Changes to a nanobody against a methyl-accepting chemotaxis protein

The target is a methyl-accepting chemotaxis protein from Alphaproteobacteria, possibly a single domain of it: MLTCLALVAFNVASLGDIPKMATDLEAEARTLAAVSTFSPDFVSRIEAFSGDAQRLSTSLQNAGVGQDMPCIFQGIANDAQERAAEFTDADTQTEQDAAFMNLRVLMEDTVMLAPLAASAAADRADERNIALR

The starting nanobody, numbered sequentially rather than by an antibody scheme: QVQLQESGGGLVQPGGSLRLSCAASGSIDENDRVGWYRQAPGKQREPVAISILRWFAVYAEPVKGRFTISRDNAQNKVYLQMNSLKPEDTAVYYCWLWSHETREESWGQGTQVTVSS

Modelled complex:
Amino acid sequence: MLTCLALVAFNVASLGDIPKMATDLEAEARTLAAVSTFSPDFVSRIEAFSGDAQRLSTSLQNAGVGQDMPCIFQGIANDAQERAAEFTDADTQTEQDAAFMNLRVLMEDTVMLAPLAASAAADRADERNIALR
Amino acid sequence: QVQLQESGGGLVQPGGSLRLSCAASGSIDENDRVGWYRQAPGKQREPVAISILRWFAVYAEPVKGRFTISRDNAQNKVYLQMNSLKPEDTAVYYCWLWSHETREESWGQGTQVTVSS
């Protein structure tokens, strides 16, 4: 069972990393959205992206950033693993074309959503600075 | 070019509900983004609810838990269910679509929602 958790785990160190993690994920998504031809390392690049999205999801959860943000990036990580499997299983040109389309949609959606994580982390950091003063 | 037409706006008391509908002139693909924006008098247009990732919706903080976006791609319709309405929800509500194929956005003409005693 994947955890779109109601329970918040708080971690100060993870909060400071989130803006860069989000920016890096966005940049990776832009790169993957532009790919139109298969290469030997392409599946491993998608799987690395999935791992990065999972780490961002975990960091958001641990830092208590946004109630729905961890779930969004967990879903992106899961969908990215499905995208990788679609390329592994594609036997025809039609299946390959569909795999590229599905990947592009996921990556473009990630480009839209990743900045929300950075903004949410910045808001959370401001709250902590006010509270600690 | 997809054309969008909103309906369902009107005057409602605080705590009431409204359901907005948006009809599209062309097909809505499941990979398209659809959503609702609103503009209160003297303010900039702001996002309210956006359907993304096929299976997920992102909501503005003031409307979370009260508003629900849904889509019927077979009927080329997008809906916004608005519950527990507050006076600060008073605005013109615009239907929005972003086509994954053309990467172009389309806007409806807007429908007025007024929440007042």

Every structure and binding effect described here is computed, not measured.

1. Q: The binder's Ile52, in CDR2, rests against the target's Asp109, Met112 and Leu113. What does valine in place of Ile52 do? A: The modelled interaction gets weaker, and the starting design remains the running best. The mutant has no reliable pose, but valine is one carbon smaller and may fill this largely nonpolar patch less well.

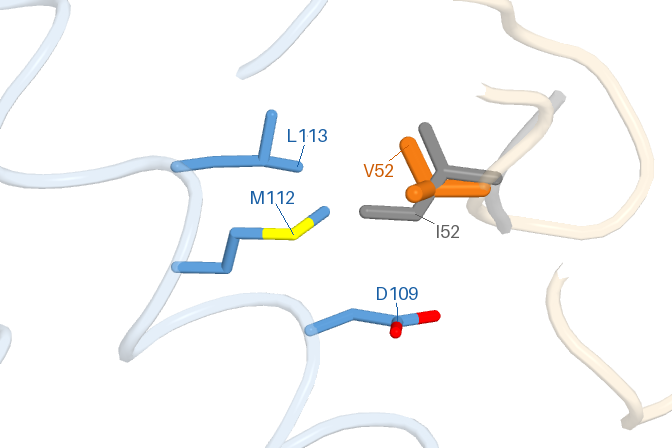
Valine (orange) in place of the binder's Ile52 (gray), with target residues Asp109, Met112 and Leu113 (blue). In every panel, a dashed line is a polar contact in that particular model; the description keeps to bonds found in a majority of the models.

2. Q: Trp98, in CDR3, only grazes the target's Glu108. How does arginine in place of Trp98 fare? A: It is predicted to be very harmful and is dropped. Arginine might seem a natural partner for glutamate, but no dependable pose emerges, and the faint original contact does not explain so large a loss.

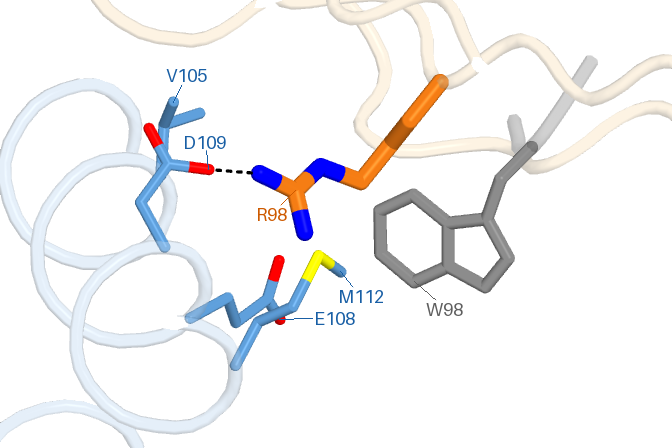
Arginine in place of Trp98, with the target's Val105, Glu108, Asp109 and Met112.

3. Q: Phe56, in CDR2, lies against the target's Asp68 and Ile72. What follows from tryptophan in place of Phe56? A: The modelled interaction weakens, so phenylalanine stays. The new contacts are uncertain; the larger ring may fit less comfortably there.

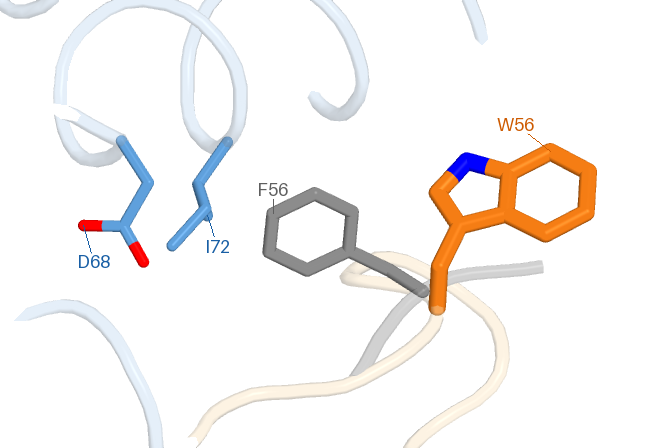
Tryptophan in place of Phe56, overlaid on the earlier pose, with the target's Asp68 and Ile72.

4. Q: In CDR2, Leu53 touches the target's Ile76, Asp109 and Leu113, its backbone hydrogen-bonding to that aspartate, while Arg54 hydrogen-bonds to the target's Asn102. What about phenylalanine in place of Leu53 together with glutamate in place of Arg54? A: The pair is predicted to be very harmful and is discarded. No trustworthy pose results. Extra bulk or a negative charge near an acidic surface could be responsible, but the effects cannot be separated.

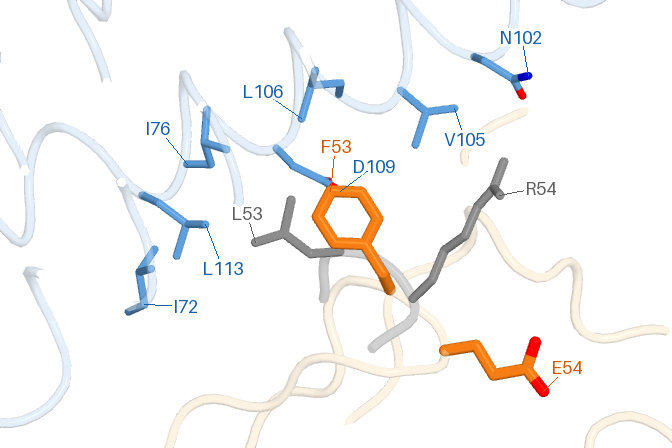
Phenylalanine and glutamate in place of Leu53 and Arg54, overlaid on the earlier pose, with target residues including Ile76, Asn102 and Asp109.

5. Q: What happens with histidine in place of Ile52, which meets the target's Asp109, Met112 and Leu113? A: The modelled interaction gets much weaker, and isoleucine stays. The mutant cannot be placed with confidence. A flat, polar ring is probably a poor substitute for a branched hydrocarbon here.

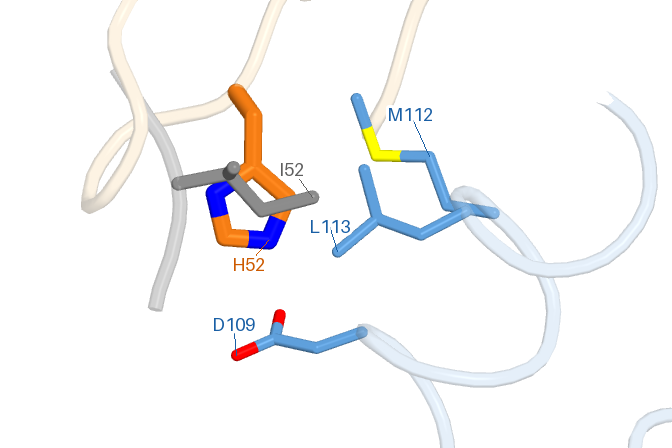
Histidine in place of Ile52, with the target's Asp109, Met112 and Leu113.

6. Q: The binder's Ile52 and Leu53 both contact the target's Asp109 and Leu113. What comes of valine in place of Ile52 plus phenylalanine in place of Leu53? A: A large loss is predicted, and neither is kept. The pose is uncertain, but valine alone costs less, suggesting that phenylalanine adds harm, perhaps through crowding.

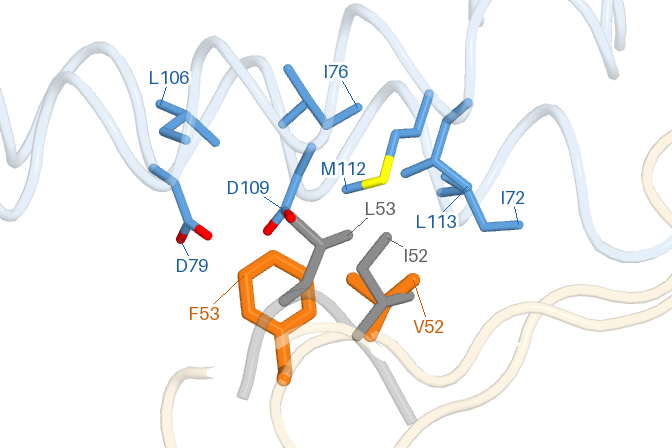
Valine and phenylalanine in place of Ile52 and Leu53, with target residues including Ile76, Asp109, Met112 and Leu113.

7. Q: Asp32, in CDR1, has no lasting contact with the target. What does asparagine in place of Asp32 do? A: It is predicted to be helpful, and this mutant becomes the running best. Asn32 makes no steady contact either, but the binder's Trp55 now reaches the target's Ile72, and the binder's His100 touches and hydrogen-bonds to the target's Glu108. Removing a negative charge may help indirectly, by settling the loops or easing repulsion from the acidic target.

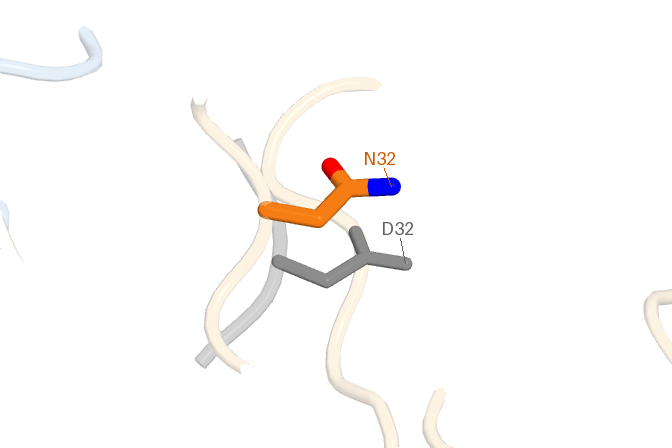
Asparagine in place of Asp32, with no target residue near enough to draw.

8. Q: The binder's Leu53 sits against the target's Ile76, Asp109 and Leu113. How does glycine in place of Leu53 fare? A: The modelled interaction gets weaker, so leucine is retained. Gly53 merely brushes Asp109, without the backbone hydrogen bond, and the binder's Trp55 loses its packing against the target's Ile72 and Gly75. Leucine probably both fills space and steadies the loop.

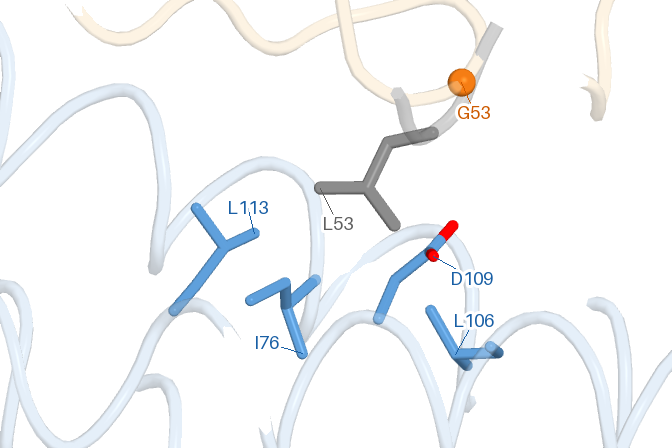
Glycine in place of Leu53, with the target's Ile76, Leu106, Asp109 and Leu113.

9. Q: Arg103, in CDR3, forms a salt bridge with the target's Glu108 while close to the target's similarly charged Arg104. What about lysine in place of Arg103? A: The modelled interaction gets stronger, giving a new running best. Lysine keeps both the bridge and the positive neighbor. The binder's Asn31 gains contact with the target's Met101, and its Arg54 with the target's Asn102 and Val105, although its His100 stops packing against Glu108. The unchanged local contacts do not explain the gain.

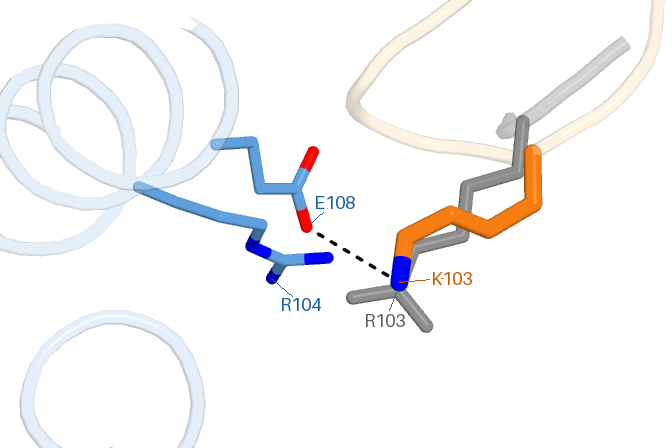
Lysine in place of Arg103, with the target's Arg104 and Glu108.

10. Q: Arg33, in CDR1, engages the target through a salt bridge to Asp109, a hydrogen bond to the Glu108 backbone and packing against Met112. What does lysine in place of Arg33 do? A: It is predicted to be very harmful, and arginine stays. No reliable pose is found. Charge alone seems insufficient, perhaps because lysine lacks arginine's reach and broad hydrogen-bonding head.

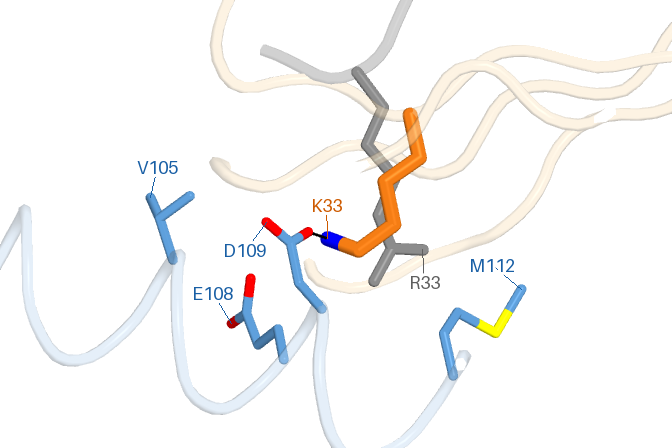
Lysine in place of Arg33, with the target's Val105, Glu108, Asp109 and Met112.

11. Q: The binder's Trp98 still only skims the target's Glu108. What follows from tyrosine in place of Trp98? A: The change is predicted to be helpful and joins the running best. Tyr98 hydrogen-bonds to Glu108, and the binder's His100 lies against that glutamate again. Given arginine's result here, the position appears to suit an aromatic ring with a well-placed donor.

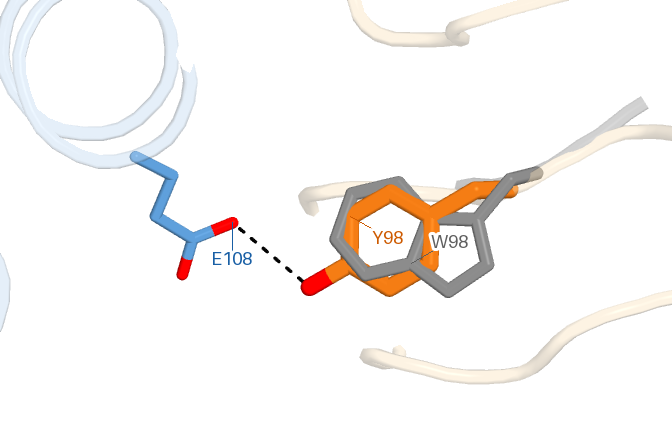
Tyrosine in place of Trp98, with the target's Glu108.

12. Q: What happens with isoleucine in place of Arg33, which contacts the target's Glu108, Asp109 and Met112? A: The modelled interaction becomes far weaker, and the running best stands. Ile33 touches Met112 but makes neither the salt bridge nor the hydrogen bond, a likely cause of the loss. The binder's Ile50 and Arg54 also lose contact with the target's Met112 and Val105, respectively.

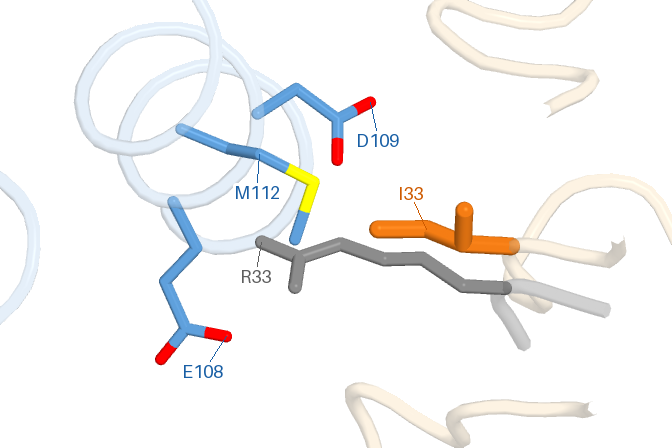
Isoleucine in place of Arg33, with the target's Glu108, Asp109 and Met112.

13. Q: How does lysine in place of Ile52, beside the target's Asp109, Met112 and Leu113, turn out? A: It is predicted to be very harmful and is not kept. The pose is unresolved, but burying a charge against methionine and leucine probably outweighs any attraction to the aspartate.

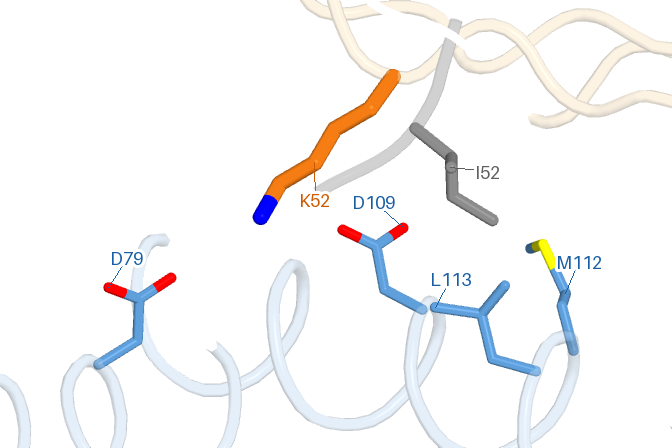
Lysine in place of Ile52, with the target's Asp79, Asp109, Met112 and Leu113.

14. Q: Asp29, in CDR1, makes no consistent target contact. What does threonine in place of Asp29 do? A: It is predicted to be harmless but no real help, so the running best is unchanged. Thr29 also stays clear of the target. Removing a negative charge from this loop is apparently not enough in itself.

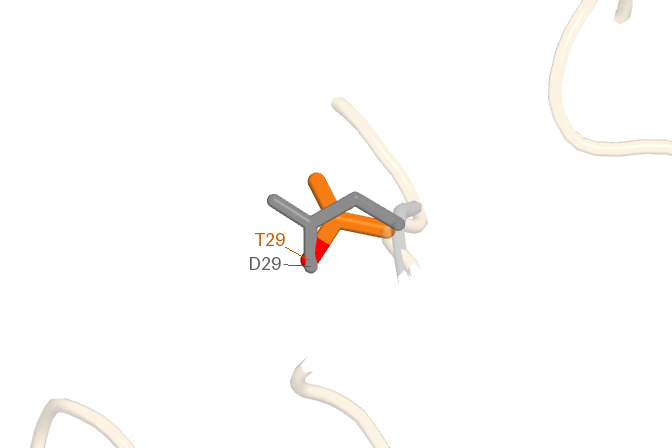
Threonine in place of Asp29, with no target residue close enough to show.

15. Q: Val58, in CDR2, scarcely reaches the target's Leu113 and Leu116, and the binder's Lys103 pairs with the target's Glu108. What comes of leucine in place of Val58 with arginine in place of Lys103? A: The modelled interaction strengthens, and both changes enter the running best. Leu58 settles against Leu116. Arg103 keeps the salt bridge, hydrogen-bonds to the target's Ala33 backbone and lies against its Arg104 despite their like charges. The binder's Tyr98 gains packing against Glu108 as its His100 loses it, and its Ile50 leaves the target's Met112. Leucine's longer reach may matter, since lysine was favored earlier at 103, but neither change is tested alone here.

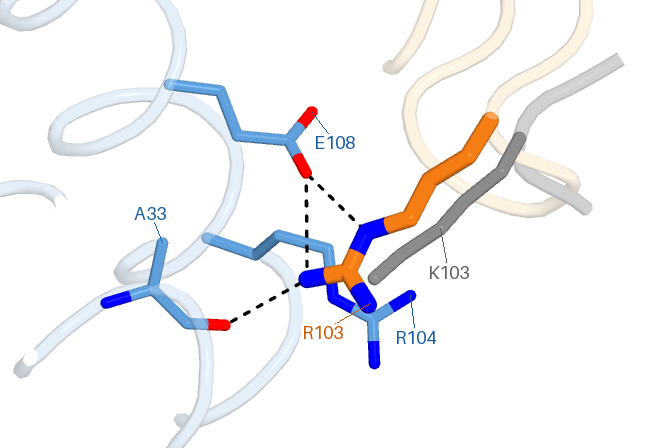
Arginine in place of Lys103, with the target's Ala33, Arg104 and Glu108.

16. Q: Glu101, in CDR3, lightly brushes the target's Met101 and Arg104. What about leucine in place of Glu101? A: The modelled interaction is about the same, and glutamate stays. Leu101 rests on Met101 and its backbone hydrogen-bonds to Arg104, yet these added contacts bring no clear predicted benefit.

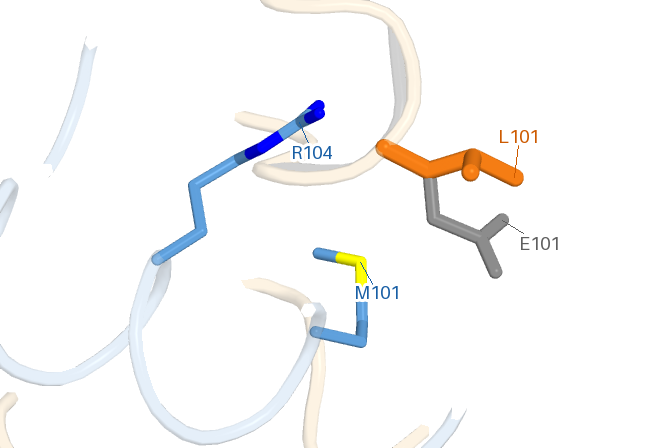
Leucine in place of the binder's Glu101, with the target's Met101 and Arg104.

The overall best is mutant 15, with a confidently modelled interface and a far stronger predicted interaction than the start. It carries Asn32, Leu58 and Tyr98, with position 103 back at arginine: QVQLQESGGGLVQPGGSLRLSCAASGSIDENNRVGWYRQAPGKQREPVAISILRWFALYAEPVKGRFTISRDNAQNKVYLQMNSLKPEDTAVYYCWLYSHETREESWGQGTQVTVSS

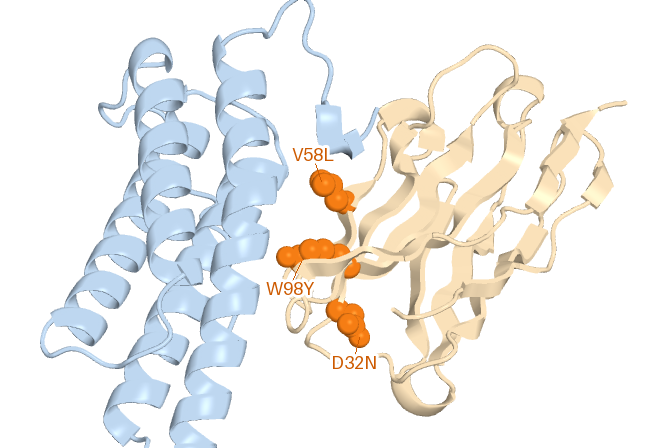
The final complex, with the target pale blue, the binder pale orange and side chains that differ from the start as orange spheres.

The predictions favor a binder that meets the target's helical Glu108 and Asp109 with well-placed polar groups while covering the nonpolar residues around them. On the binder, that means arginine at 33, tyrosine at 98 and a positive side chain at 103, with neutral asparagine at 32 in indirect support. In CDR2, they favor Ile52, Leu53 and Phe56 over the target's Ile72, Ile76, Met112 and Leu113, and Leu58, tested only alongside Arg103, extends the cover to the target's Leu116. The binder's Trp55, Lys64 and His100 engage the target's Asp79, Asp68 and Glu108, respectively, though no alternatives are tested.

The changes to avoid, by these predictions, are smaller, polar or charged residues at binder position 52, glycine and probably phenylalanine at 53, tryptophan at 56, and lysine or isoleucine at 33. A nearby target acid is not reason enough to add positive charge, as Lys52 and Arg98 are both predicted to be very harmful.